# An antibody Fv against a VPA1267 family protein

The surface this antibody covered was mostly helical, with a hydrophobic stripe bordered by charged side chains and a short loop at one end. It belongs to a VPA1267 family protein from Pseudomonadota, and the sequence used may be a single domain.

Target: MANGRQLSRENFETFLVWMASKSDQDFQSLESRGVLSRTKVSRECGFSKSSLDQNPHIKKALRTLESELRDRGVLPSLVKRS

Starting Fv: VH: QVQLVQSGAEVKKPGSSVKVSCRASGGSYSFYMISWVRQAPGQGLEWMGGILPDYDMAHYAQKFQGRVTITADASTSTAYMELSSLRSEDTAVYYCARRDFLPRGSTSGGGSSHPYWGQGTLVTVSS VL: AIRMTQSPSSVSASVGDRVTITCRASQSVDSFLAWYQQKPGKAPKLLIYSASNLQSGVPSRFSGSGSGTDFTLTISSLQPEDFATYYCQQLLTPAGTFGPGTKVDIK

Predicted starting complex, target first:
């Protein structure tokens, strides 16, 4: 049985392999209110939303991924209220 | 263009350690692993382990756990693989390779694979 | 650990021949499979990623197919520069496992 630190590492590597498997259309189907749905992402990766939300490596990686997807027009731009 | 340049060949005695370096240049993509792969004379490729340098996260093949340590120095863009308690069967060419975790819609070709390899470092272990 | 096998272990072929190499995983790896070419004294070169995608700069005579446990690399018309050893690698896990290799020799 993996300990919590090993499980956190395994979850992040699972996320990376998951991300590499996705097309732009797949990411568009996961979009909700300008971001990737953490509920759908965690479900597809096979671990809890709490595990995803509390993983500092996944948090960093999701921000980077979302920025790259916006740069390519896959996700909508984040617009500030004027 | 990504390039990986490794340190030079080494001759070692049984029971000692070797540390091979791999300096990366030309790349800036965040989702990558530097893998270490060895090849004994006349044999196939064997994955030893890897590191995600931006996350300081190393992973090891079970066969090498306890003998291998993989580290990275972000300031020099260099990864290191240290193998201890050397035996004659550790004689091999040791490669570093970059494994990218690119989404399929990326212009860089997508997918998890090793598009970039170092030139290899021959480590000879002889009594 | 996911074990990988390749068949045949070697093949003798002539320029212009169609060469087919198979790779089998001990459990499903979905499409997380790469193919590499290696010539003596050189590092491996990526040919195919994600089972069927041709790496940039690789000639179109190379193709990959399959998913799950069974994968195929095909060279549609063998050229003199294609005599090499070919490896598959599963990449579903962090410990990406290589197959044992298939040597393609001149007949």

All structures and binding outcomes here were computed, not measured. HC and LC mark the antibody's heavy and light chains, each numbered sequentially. Every round mutated the parent sequence, meaning the best design up to that point.

## The two ends of the heavy-chain footprint

In round 1, with HC Tyr55→Ala, predicted association with the target improved. The CDR-H2 tyrosine had rested against target Phe12, His57 and Lys60. Alanine kept Phe12 and His57, and although HC Asp54 lost its backbone hydrogen bond to Lys60, HC Leu52 now reached target Phe12 and Leu16, and HC Phe101 reached Val17. Removing the ring probably let the hydrophobic surfaces settle together. This became the parent sequence.

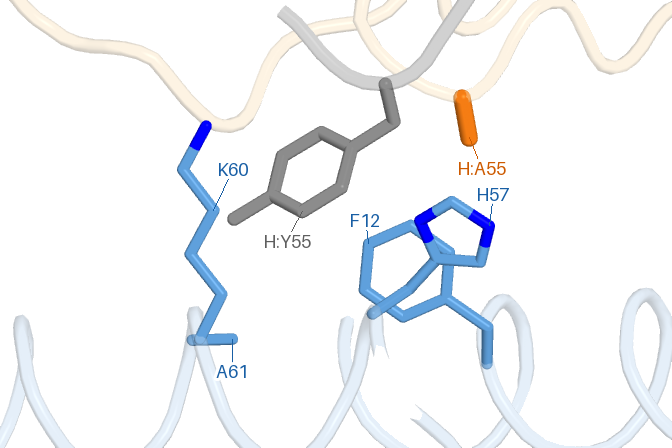
HC Tyr55→Ala beside target Phe12, His57, Lys60 and Ala61, with the old side chain gray, the new one orange and target residues blue. Dashes in these pictures mark polar contacts in a single prediction; the discussion ignores those that don't recur across predictions.

In round 2, the expected effect of HC Pro103→Ala/Arg104→Gln on affinity was strongly detrimental. In CDR-H3, proline had lain on target Met19 and Phe27, while arginine met Ser21 and Lys22 and made a backbone hydrogen bond with the latter. The pose shifted and these contacts vanished. A new backbone bond from HC Ala103 to target Arg72 apparently could not compensate, and the pair was dropped.

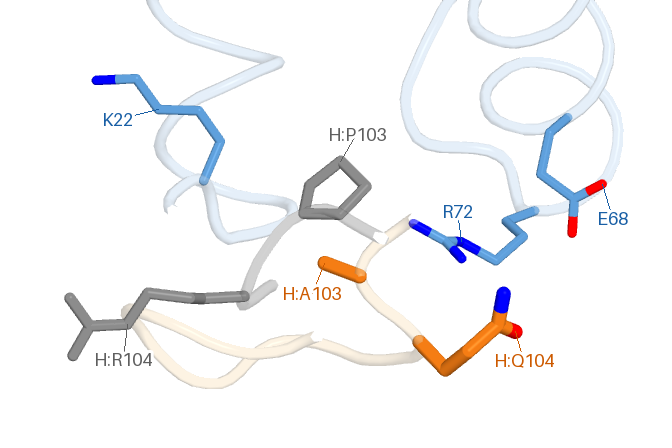
HC Pro103→Ala/Arg104→Gln near target Lys22, Glu68 and Arg72, with the old binder overlaid on the new pose.

Round 3 made HC Tyr29→Phe/Gly105→Leu, and predicted binding went down. Both old residues only grazed the target, and neither replacement held a steady contact. HC Arg104, however, lost target Ser21 and its backbone bond to Lys22. Glycine may have allowed a loop shape that leucine disfavors, though its role was not tested alone.

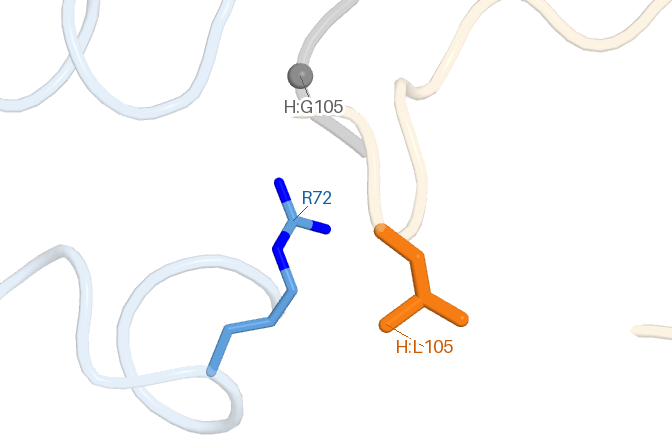
HC Gly105→Leu near target Arg72, with the old binder overlaid on the new pose.

## The stripe around target Leu16

With HC Leu52→Phe in round 4, modelled association deteriorated sharply. Phenylalanine kept the leucine's contacts with target Phe12 and Leu16 and added Glu13, so lost contacts do not explain the result. The rigid ring may simply have fitted this spot less well.

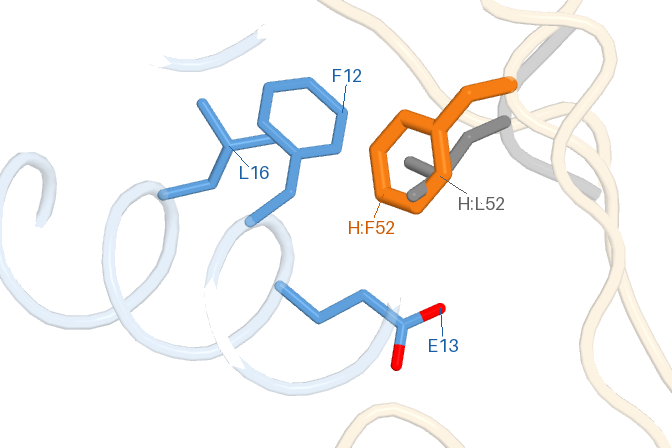
HC Leu52→Phe against target Phe12, Glu13 and Leu16.

For HC Phe101→Val/Ser106→Arg in round 5, the predicted effect on affinity was a large loss. Phenylalanine had covered target Leu16 and Val17, whereas the shorter valine only brushed Met19 and Ala20. HC position 106 stayed peripheral. The pose moved, and HC Leu52 also left Leu16, suggesting that the center of the stripe was poorly covered.

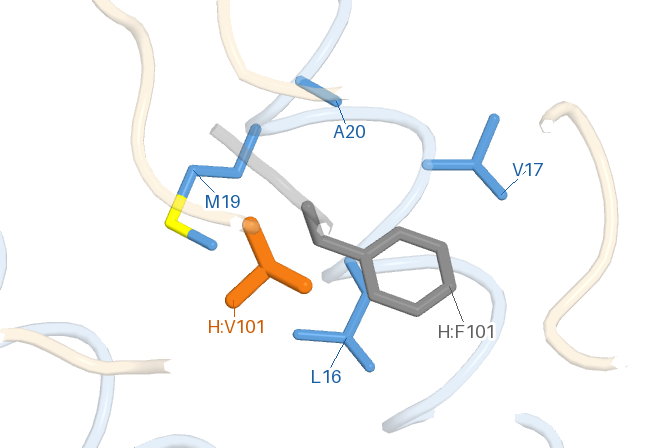
HC Phe101→Val near target Leu16, Val17, Met19 and Ala20.

When round 6 made HC Phe101→Leu/LC Leu92→Asp, computed binding fell steeply. Leucine also failed to reproduce the ring's packing, and HC Arg104 lost its backbone bond to target Lys22. LC Asp92 skimmed target Val17 as its predecessor had, but put a charge beside that nonpolar residue. Either mutation could have hurt, and the parent sequence remained that of round 1.

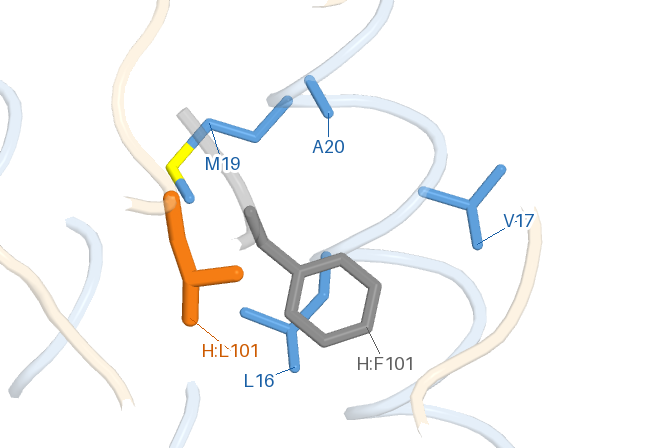
HC Phe101→Leu near target Leu16, Val17, Met19 and Ala20.

## The face around target Arg9 and Glu13

In round 7, with HC Met57→Glu, association was predicted to weaken. Methionine had nestled against target Arg9, Phe12 and His57. Glutamate made only glancing contact with Arg5, Gln6 and Arg9, forming no salt bridge, and HC Ala55 came away from Phe12 and His57. Packing seemed to matter more here than an opposite charge nearby.

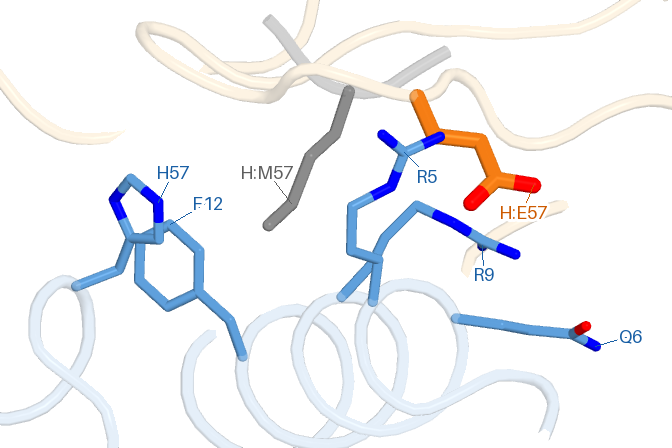
HC Met57→Glu near target Arg5, Gln6, Arg9, Phe12 and His57.

In round 8, the expected effect of HC Met57→Phe/Arg104→Lys on affinity was beneficial. The ring lay along target Gln6, Arg9, Glu10 and Glu13, whose carbon chains can support an aromatic face. Lysine preserved arginine's contacts, including the backbone bond with target Lys22, and added Ser23. HC Phe31 also gained target Phe12. The credit could not be divided, and both mutations entered the parent sequence.

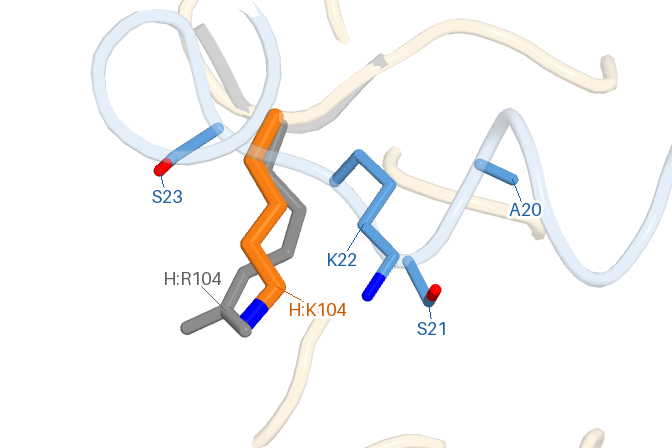
HC Arg104→Lys beside target Ala20, Ser21, Lys22 and Ser23.

Round 9 made HC Leu52→Asn/LC Leu91→Met, and predicted binding dropped a long way. Leucine at HC 52 had by now spanned target Phe12, Glu13 and Leu16, but the smaller, polar asparagine retained only Phe12, probably a poor match for this greasy spot. LC Met91 lost the leucine's faint contact with target Val17.

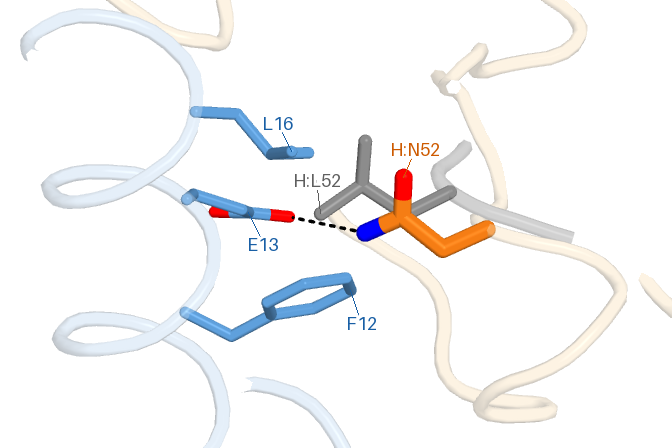
HC Leu52→Asn near target Phe12, Glu13 and Leu16.

With LC Pro94→Phe in round 10, modelled association deteriorated. The ring kept proline's contact with target Glu13 and added Val17, but HC Phe101 lost Val17, and HC Phe57 moved off Glu10 and Glu13. The bulkier CDR-L3 residue seemed to compete with the heavy chain for surface.

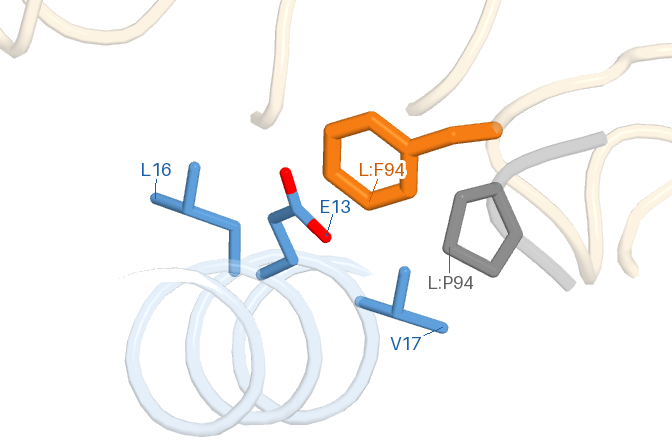
LC Pro94→Phe beside target Glu13, Leu16 and Val17.

For the reversion HC Ala55→Tyr in round 11, the predicted effect on affinity was detrimental. Tyrosine reached target Lys60 and Ala61 and made a backbone hydrogen bond to His57, replacing alanine's bond to Arg9. The pose shifted, taking HC Phe31 off target Phe12 and HC Leu52 off Glu13. As in round 1, the ring's own contacts appeared to come at its neighbors' expense.

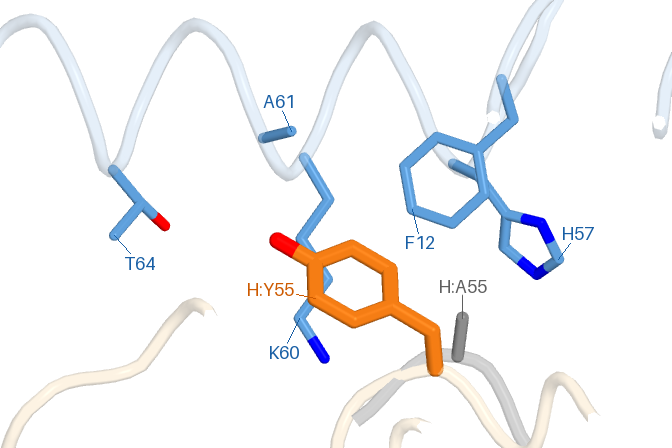
HC Ala55→Tyr among target Phe12, His57, Lys60, Ala61 and Thr64, with the old binder overlaid on the new pose.

## The edges of CDR-H2 and CDR-H3

When round 12 made HC Ser106→Asn/Ser112→Phe, computed binding went far down. Both serines had been marginal, and asparagine remained so. Phenylalanine settled on target Val17, Ala20 and Ser21, but HC Phe101 lost Ala20, HC Lys104 lost Ser23 and LC Pro94 lost Glu13. The added ring may have crowded an already occupied patch.

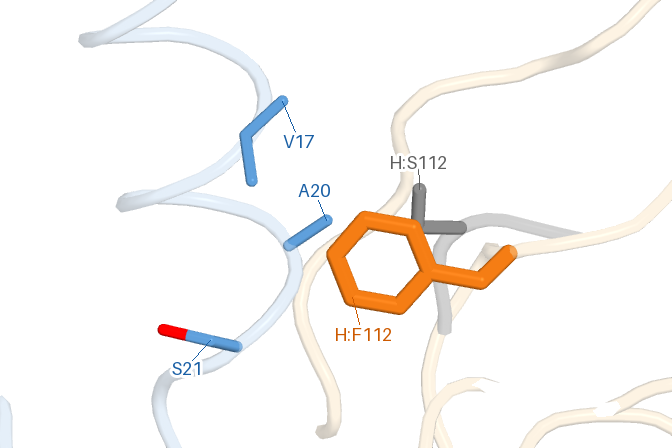
HC Ser112→Phe against target Val17, Ala20 and Ser21.

In round 13, with HC Ala55→Trp/Phe57→Trp, predicted association worsened greatly. Both tryptophans reached target Phe12 and His57, while HC Phe31 lost Phe12, Leu16 and Lys60. This resembled the displacement seen with tyrosine at HC 55, although the second tryptophan may have contributed.

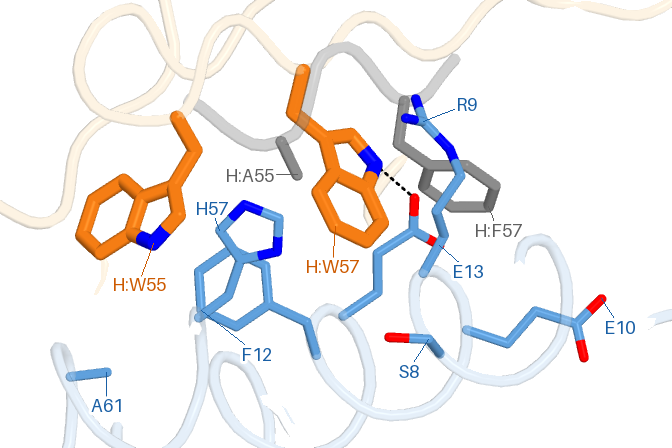
HC Ala55→Trp/Phe57→Trp near target Arg9, Glu10, Phe12, Glu13, His57 and Ala61.

In round 14, the expected effect of HC Asp54→Tyr/Leu102→Trp on affinity was severely detrimental. Aspartate had formed a salt bridge with target Lys60, which tyrosine gave up for a slight touch on His57. Tryptophan, like the leucine before it, found no firm seat. The lost charge pair was a plausible cause, and the round 8 parent sequence stayed.

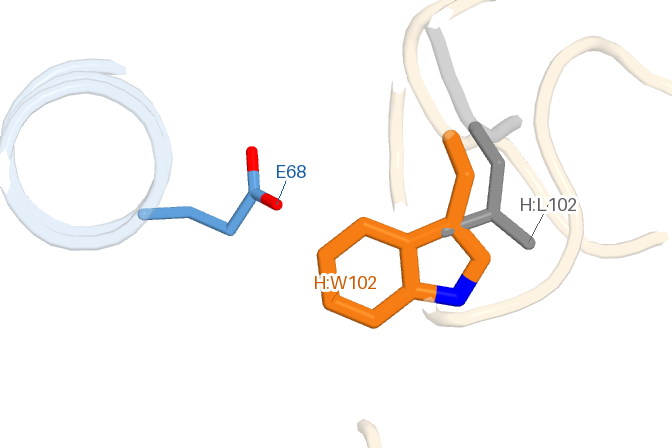
HC Leu102→Trp near target Glu68.

## The middle of the footprint

Round 15 made HC Met33→Arg/Arg99→Gln, and predicted binding went up. Methionine in CDR-H1 had hardly reached target Glu13, whereas arginine formed a salt bridge with it. Glutamine gave up only a faint contact with target Val17. The new charge pair was the likeliest benefit, though neither mutation was tried alone. Both were carried forward.

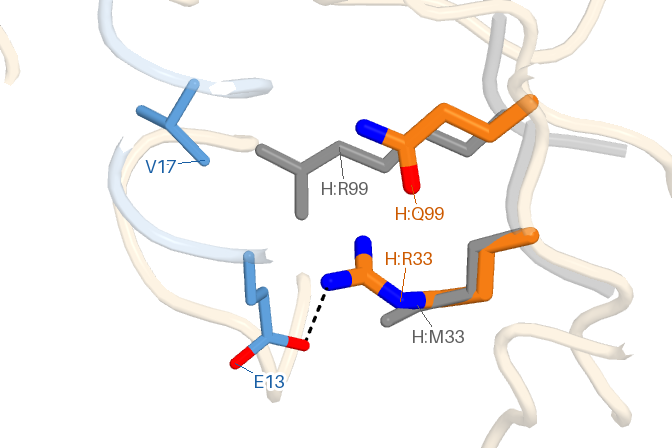
HC Met33→Arg/Arg99→Gln near target Glu13 and Val17.

With HC Leu52→Glu/Leu102→Tyr in round 16, modelled association deteriorated sharply. Glutamate still met target Phe12 and Leu16 but lost Glu13, and HC Phe31 left Phe12 and Lys60. Tyrosine stayed on the fringe. An acid against hydrophobic residues and close to another acid was probably costly, and the pair was dropped.

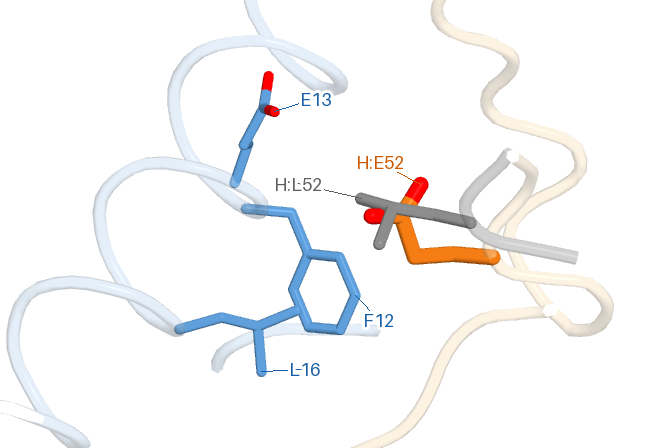
HC Leu52→Glu beside target Phe12, Glu13 and Leu16.

## What this surface asks of a binder

The best design came from round 15 and carried HC Met33→Arg/Tyr55→Ala/Met57→Phe/Arg99→Gln/Arg104→Lys. It was predicted to bind far better than the start, with a confidently modelled interface.

Final Fv: VH: QVQLVQSGAEVKKPGSSVKVSCRASGGSYSFYRISWVRQAPGQGLEWMGGILPDADFAHYAQKFQGRVTITADASTSTAYMELSSLRSEDTAVYYCARQDFLPKGSTSGGGSSHPYWGQGTLVTVSS VL: AIRMTQSPSSVSASVGDRVTITCRASQSVDSFLAWYQQKPGKAPKLLIYSASNLQSGVPSRFSGSGSGTDFTLTISSLQPEDFATYYCQQLLTPAGTFGPGTKVDIK

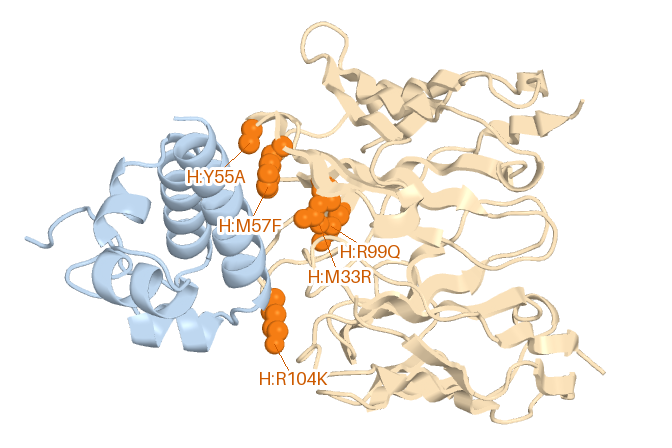
The final complex, with the target pale blue, the binder pale orange and side chains that differ from the start as orange spheres.

The predictions favored hydrophobic coverage of target Phe12, Leu16 and Val17 by HC Phe31, Leu52 and Phe101, with a small residue at HC 55 leaving them room. Every variant replacing Leu52 or Phe101 fared much worse, though most carried a second mutation. Around target Glu13, the favored arrangement was a positive charge at HC 33, a hydrogen bond from HC His59, phenylalanine at HC 57 and compact LC Pro94. At the other end, it was HC Pro103 on target Met19 and Phe27, followed by a long basic residue whose backbone paired with Lys22.

The predictions argued against acids at HC 52 or 57, against giving up HC Asp54 near target Lys60, and against large rings at HC 52, HC 55, HC 112 or LC 94. On this surface, a bigger side chain often gained contacts of its own while costing its neighbors theirs.